The target is the HipA N-terminal subdomain 1 domain-containing protein from Acidobacteriota.

Target sequence: MKSMMKRATEWLGMKRELKAAPDAQAEFSLVLGTLLVGVLKVIDGRWRFEYSDEFKHETDLRPLVEFPDLEKIYENEELWQFFTSRIPSTLQPDVVSVLKTEKIDDDDVVALLKRFGTRTITNPFELKYQKAAA

Starting minibinder: GKNTLSKEELERLLENGKENMEIFQQLAKRDPELAEKYKKRWEDDLREHLREHGKDDDFIDRFISEIQQ

The predicted pose of the binder on its target:
Amino acid sequence: MKSMMKRATEWLGMKRELKAAPDAQAEFSLVLGTLLVGVLKVIDGRWRFEYSDEFKHETDLRPLVEFPDLEKIYENEELWQFFTSRIPSTLQPDVVSVLKTEKIDDDDVVALLKRFGTRTITNPFELKYQKAAA
Amino acid sequence: GKNTLSKEELERLLENGKENMEIFQQLAKRDPELAEKYKKRWEDDLREHLREHGKDDDFIDRFISEIQQ
Repeated sequence: MKSMMKRATEWLGMKRELKAAPDAQAEFSLVLGTLLVGVLKVIDGRWRFEYSDEFKHETDLRPLVEFPDLEKIYENEELWQFFTSRIPSTLQPDVVSVLKTEKIDDDDVVALLKRFGTRTITNPFELKYQKAAA
Repeated sequence: GKNTLSKEELERLLENGKENMEIFQQLAKRDPELAEKYKKRWEDDLREHLREHGKDDDFIDRFISEIQQ
């Protein structure tokens, strides 16, 4: 039952798989080489993105299409497409195998982003998970 | 097999590749050596991705060439 509903939700769109748990806390750095572009956070299940000071002041690079305002702190309940595109369909057999082997829940968006989201072929930016301080 | 890319996926990769060329052009104004390094890394990654999904070298060469025109 749960697998069937999850499969139907994925067929209709990935938005429901990409909501974080209500208590989720995580931080990722978006980088281009040594240039810190911005920081993606999830705080109590809500996503937040903001550009770094370095990117705002010293780059010839254009802002990301989804984040056109360099000074704005972006917030959303759902993860933006710029980041969701890094997560493969959890229905793919090789992805299913990785999830089982590594004991990753297929609805744990933070874990999925951490495992699959570092690099993508759609753009040169890397998304690096930031470990919490011990 | 099940690893083939759909027409829509290939079109998206093509469009994203062309957008990446613009990013590399902008980065090159700041640091041309870094831009070239990242362009080559992206190209190598895309070639590997296409091979993993069953594309032969002739297809891959034409695909990359179209992105870079």

All structures and binding effects described here are computed, and none has been tested experimentally.

## Trial 1: Two arginines

What happens when the starting binder takes R30->Q and R41->G?

Result: Predicted affinity decreases, and the starting design remains the parent. Binder R30 only grazes target E54, E58 and D60, while R41 forms a salt bridge with target E126. The mutant cannot be placed reliably, and neither mutation can be singled out.

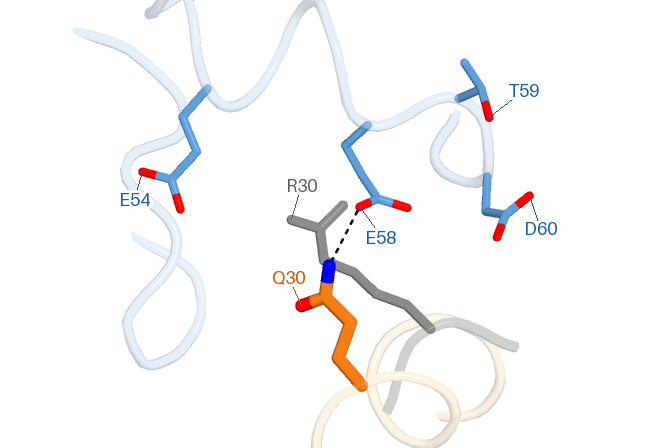
R30->Q beside target E54, E58, T59 and D60, with the old side chain gray, the new one orange and target residues blue. Throughout, dashed lines are the polar contacts of just the one model drawn; the discussion ignores those that don't recur across predictions.

## Trial 2: Aspartate and valine

How does the binder fare with N16->D and L34->V?

Result: It is more likely to bind, by the model, and becomes the parent. Position 16 rests against target T122 either way. Binder V34 brushes target G33, where leucine had no lasting contact. Binder N20 and Y38 also gain packing on target P124 and E126, respectively, suggesting a snugger fit.

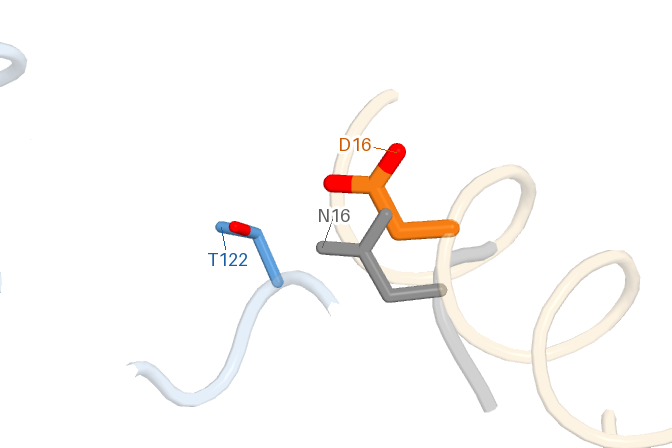
N16->D beside target T122.

## Trial 3: Outside the contact surface

Do the binder mutations L14->E and K37->R matter?

Result: Predicted affinity increases, and both are carried forward. Neither position touches the target steadily before or after, so the contacts do not explain the gain.

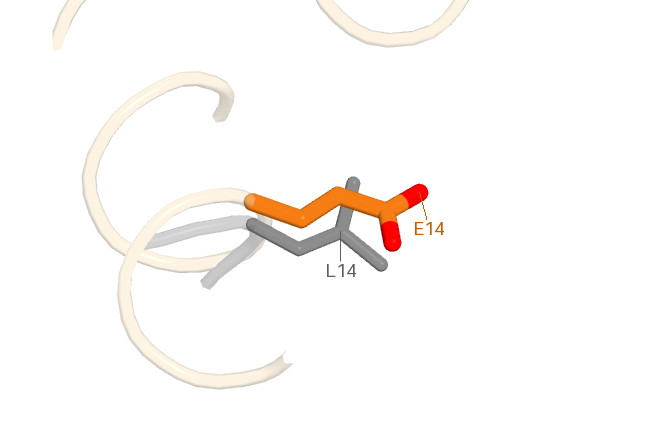
L14->E, with no target residue near enough to draw.

## Trial 4: The middle of helix 1

What do N20->K and F24->V do to the binder?

Result: Predicted affinity decreases sharply, so the parent stays. Its N20 lies against target N123 and its F24 against target P124, whereas the mutant has no dependable binding position. A long, charged lysine may fit poorly, or valine may be too short to replace the ring.

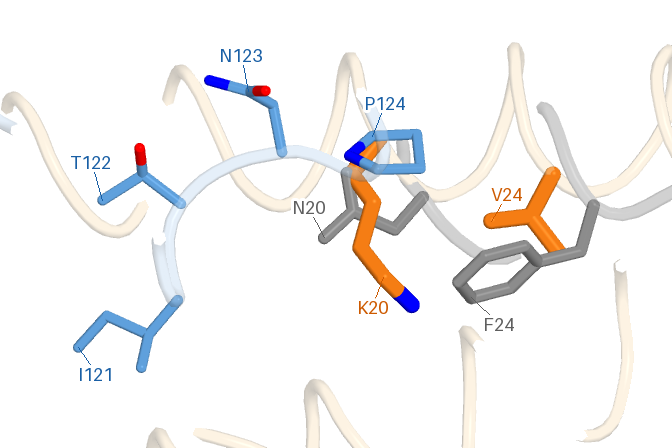
N20->K and F24->V near target I121, T122, N123 and P124.

## Trial 5: Nonpolar residues in helix 2

What if the binder carries Y38->V and R41->M?

Result: A large increase in predicted affinity makes this the new parent. Binder Y38 packs against target L32 and G33 and hydrogen-bonds to E126 and the G33 backbone, while valine only skims the surface. Binder R41 pairs with target E126 but also sits against the positive R119. Methionine keeps the R119 packing without the like charge. That relief may outweigh the lost polar contacts, though the two mutations are not tested separately.

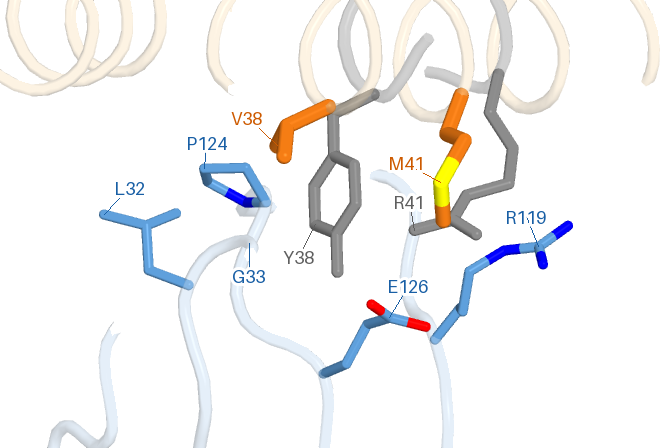
Y38->V and R41->M among target L32, G33, R119, P124 and E126.

## Trial 6: Near the chain ends

How does the binder respond to K2->L in its opening loop and S65->A in helix 3?

Result: Predicted affinity is essentially unchanged, and the parent is kept. Neither site has a lasting target contact in either design.

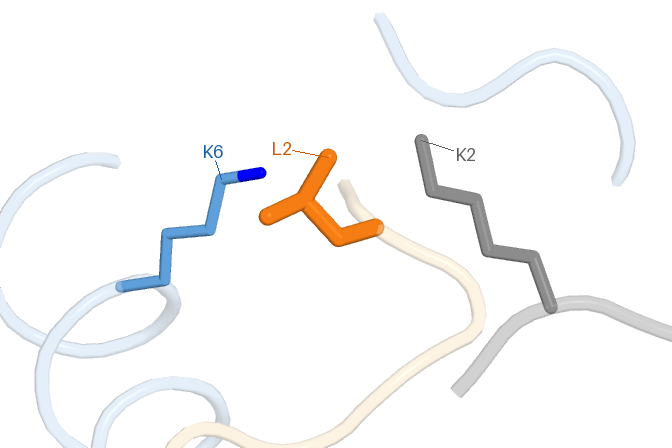
K2->L near target K6, with the old binder laid onto the new pose.

## Trial 7: Tryptophan and isoleucine

What follows from L13->W and N20->I in the binder's first helix?

Result: By the model, binding becomes far less likely, and both are dropped. Tryptophan still meets target I121. Isoleucine lies along target T122, N123 and P124, but its side chain cannot make asparagine's hydrogen bond to the T122 backbone. Binder D16 also loses its contact with T122. The missing bond is a plausible cause, as is tryptophan's bulk.

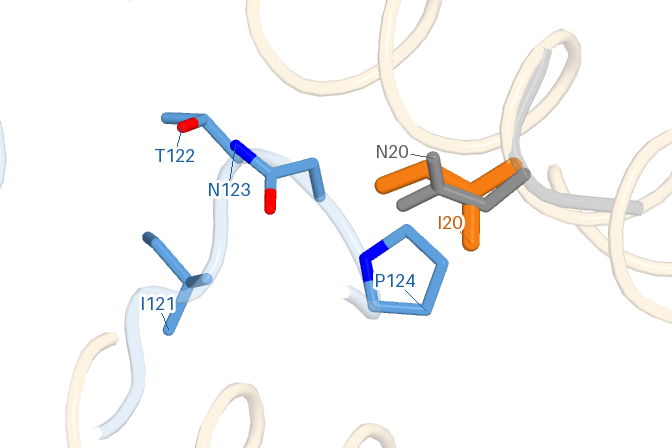
N20->I against target I121, T122, N123 and P124.

## Trial 8: Two histidines

How do the binder mutations E9->H and N20->H compare with the parent?

Result: Predicted affinity decreases steeply, leaving the parent in place. Binder H9 merely brushes target R7. Binder H20 hydrogen-bonds to the backbone of target T122 and N123 and packs against both and P124, so the contacts do not explain the loss. Position 20 may need asparagine's compact shape as well as its hydrogen bond.

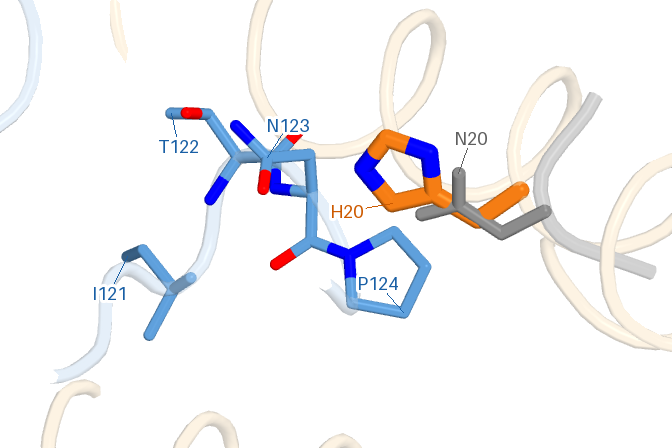
N20->H against target I121, T122, N123 and P124.

## Trial 9: Proline and lysine

What is the effect of K2->P and V34->K on the binder?

Result: It is much less likely to bind, by the model, and the parent stands. Binder K34 keeps the contact with target G33 and adds a hydrogen bond to T34, but binder R30 loses its salt bridge to target E54. That loss may matter, though proline, which has no steady target contact, could also affect the binder's backbone.

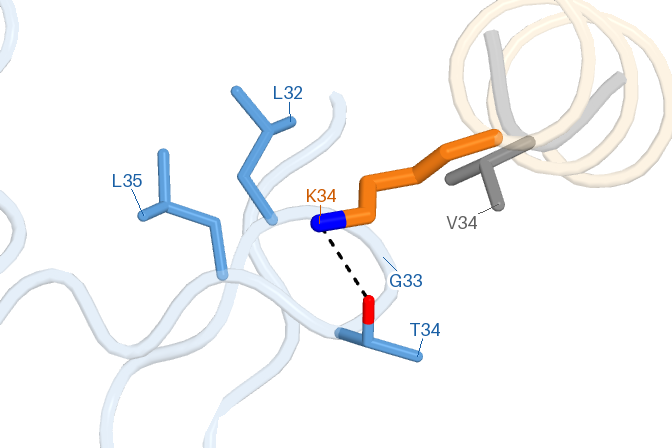
V34->K beside target L32, G33, T34 and L35.

## Trial 10: Glutamine and valine

Where do D16->Q and I23->V take the binder?

Result: Predicted affinity decreases greatly, and neither is kept. Glutamine still rests on target T122. Binder I23 spans target L32, P124 and F125, whereas valine, one carbon smaller, no longer reaches F125. Incomplete filling of this hydrophobic patch is a likely cost, although glutamine may contribute.

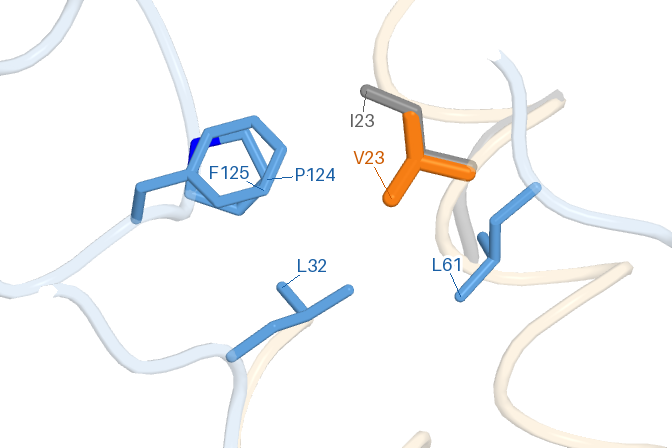
I23->V facing target L32, L61, P124 and F125.

## Trial 11: Hydrophobic exchanges

What comes of the binder mutations L27->M and V34->I?

Result: The model finds binding about as likely as before, so the parent remains. Methionine covers target L32 as leucine does, and isoleucine touches target T34 as well as G33. Both sites appear to accept similar nonpolar residues, with no evident reward for the extra contact.

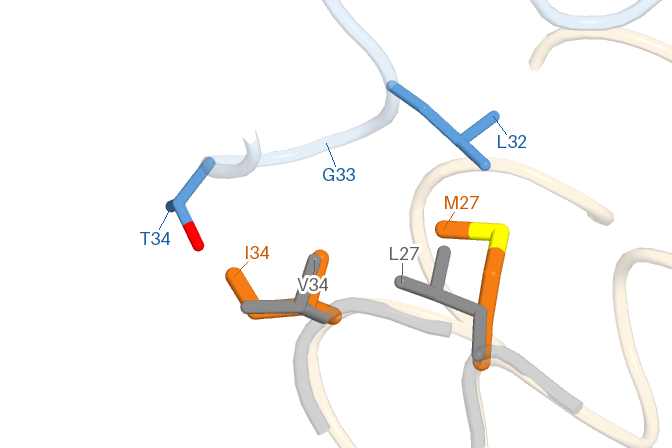
V34->I and L27->M near target L32, G33 and T34.

## Trial 12: Late in helix 2

Do E48->K and H49->Y change the binder's prospects?

Result: Predicted affinity holds about level, and the pair is not adopted. Position 48 makes no steady target contact with either charge. Tyrosine lies against target I121 as histidine does, suggesting that either ring serves.

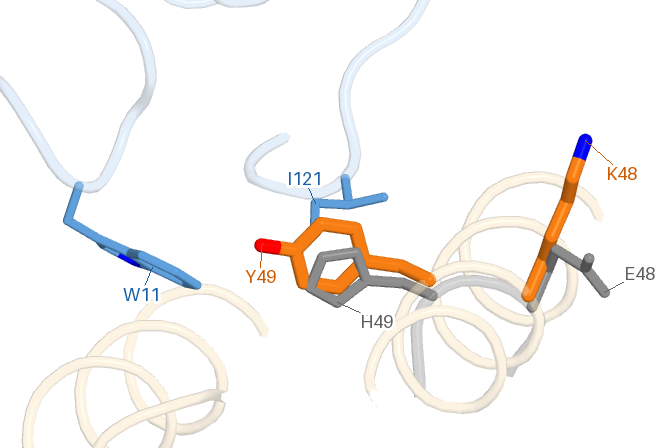
H49->Y and E48->K with target W11 and I121.

## Trial 13: Two aspartates

What happens with D16->Q and D45->W in the binder?

Result: Predicted affinity decreases, and the parent is retained. Binder D45 forms a salt bridge with target R119, which tryptophan trades for packing on R119, T120 and I121. The binder also docks differently, with position 16 moving from target T122 to V65 and E66. The salt bridge may help set the orientation, though D16->Q could share the blame.

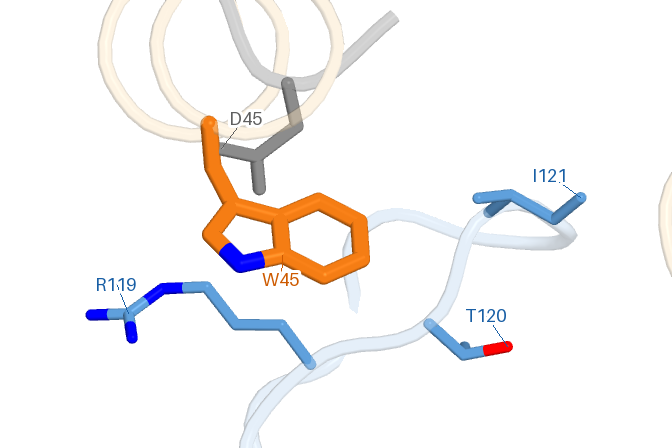
D45->W beside target R119, T120 and I121.

## Trial 14: Tyrosine and aspartate

How does a binder with D16->Y and M41->D fare?

Result: There is no clear change in predicted affinity, and the parent stays. Tyrosine keeps the contact with target T122, while binder D41 replaces packing on target R119 with a backbone hydrogen bond. This fits the idea that avoiding positive charge at position 41 matters more than having methionine.

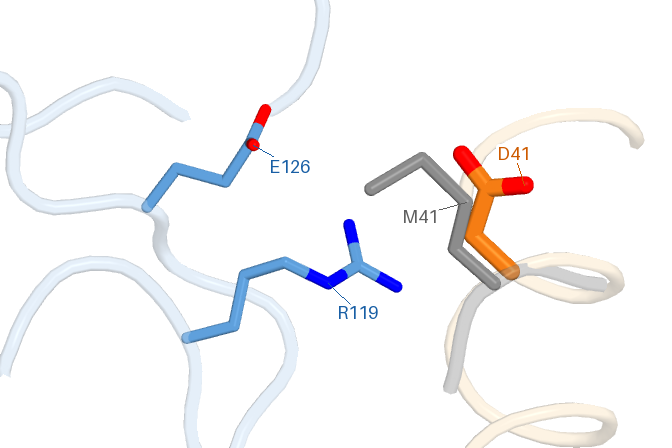
M41->D near target R119 and E126.

## Trial 15: Phenylalanine and lysine

What do L13->F and I23->K bring to the binder?

Result: Binding is far less likely, by the model, and both are discarded. The parent's L13 meets target I121 and its I23 meets target L32, P124 and F125, but the mutant finds no reliable placement. Burying lysine's charge in that nonpolar patch is probably costly, while phenylalanine's share is unknown.

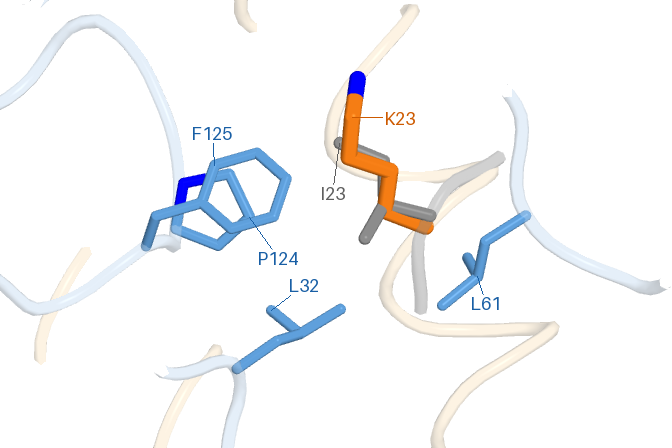
I23->K facing target L32, L61, P124 and F125.

## Trial 16: Leucine and serine

What if the binder takes N20->L and V34->S?

Result: Predicted affinity decreases by a wide margin, and the parent is kept. The model cannot dock the mutant with confidence. Leucine lacks the amide that bonds to the target T122 backbone, and serine may offer target G33 less packing than valine does.

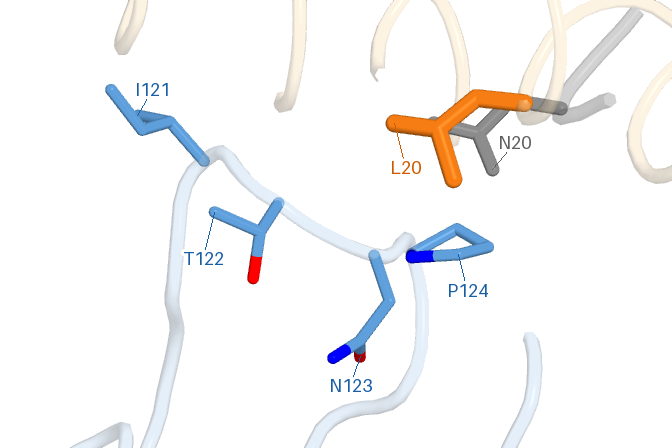
N20->L near target I121, T122, N123 and P124.

## What the predictions favor

The best design comes from trial 5 and carries N16->D, L34->V, L14->E, K37->R, Y38->V and R41->M. Its predicted affinity is far above the starting design's, and its interface is modeled with confidence.

Final binder: GKNTLSKEELERLEEDGKENMEIFQQLAKRDPEVAERVKKMWEDDLREHLREHGKDDDFIDRFISEIQQ

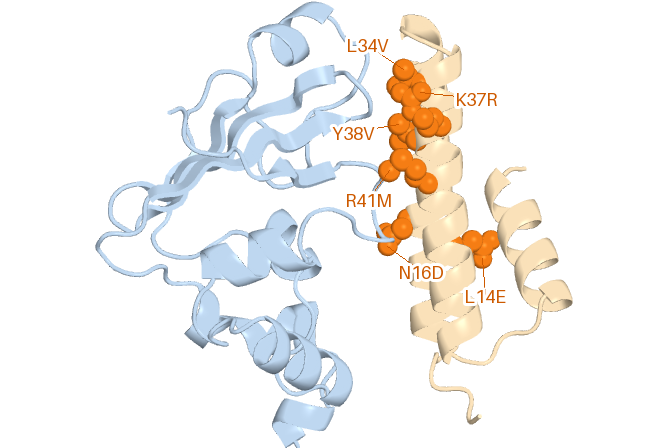
The final complex, with the target pale blue, the binder pale orange and side chains that differ from the start as orange spheres.

Because every trial pairs two mutations, preferences at single positions are inferences. The predictions favor asparagine at binder position 20, bonded to the target T122 backbone, and isoleucine at 23, covering target L32, P124 and F125. Every trial replacing either fares far worse. Around them, binder L13, F24 and L27 supply hydrophobic packing, and W42 hydrogen-bonds to the target I121 backbone.

Beside target R119, the predictions favor aspartate at binder position 45 and methionine or aspartate at 41, alongside valine at 38. The best design also pairs binder E22 with target R62, and binder R30 with target E54 and E58. There appears to be room for tyrosine at binder positions 16 and 49, methionine at 27 and isoleucine at 34.

The binder choices to avoid, by the model, are larger or nonpolar residues at 20, smaller or charged ones at 23, positive charge at 41 and tryptophan at 45. Aromatics at 13, glutamine at 16 and polar residues at 34 also warrant caution, since they appear only in designs with lower predicted affinity.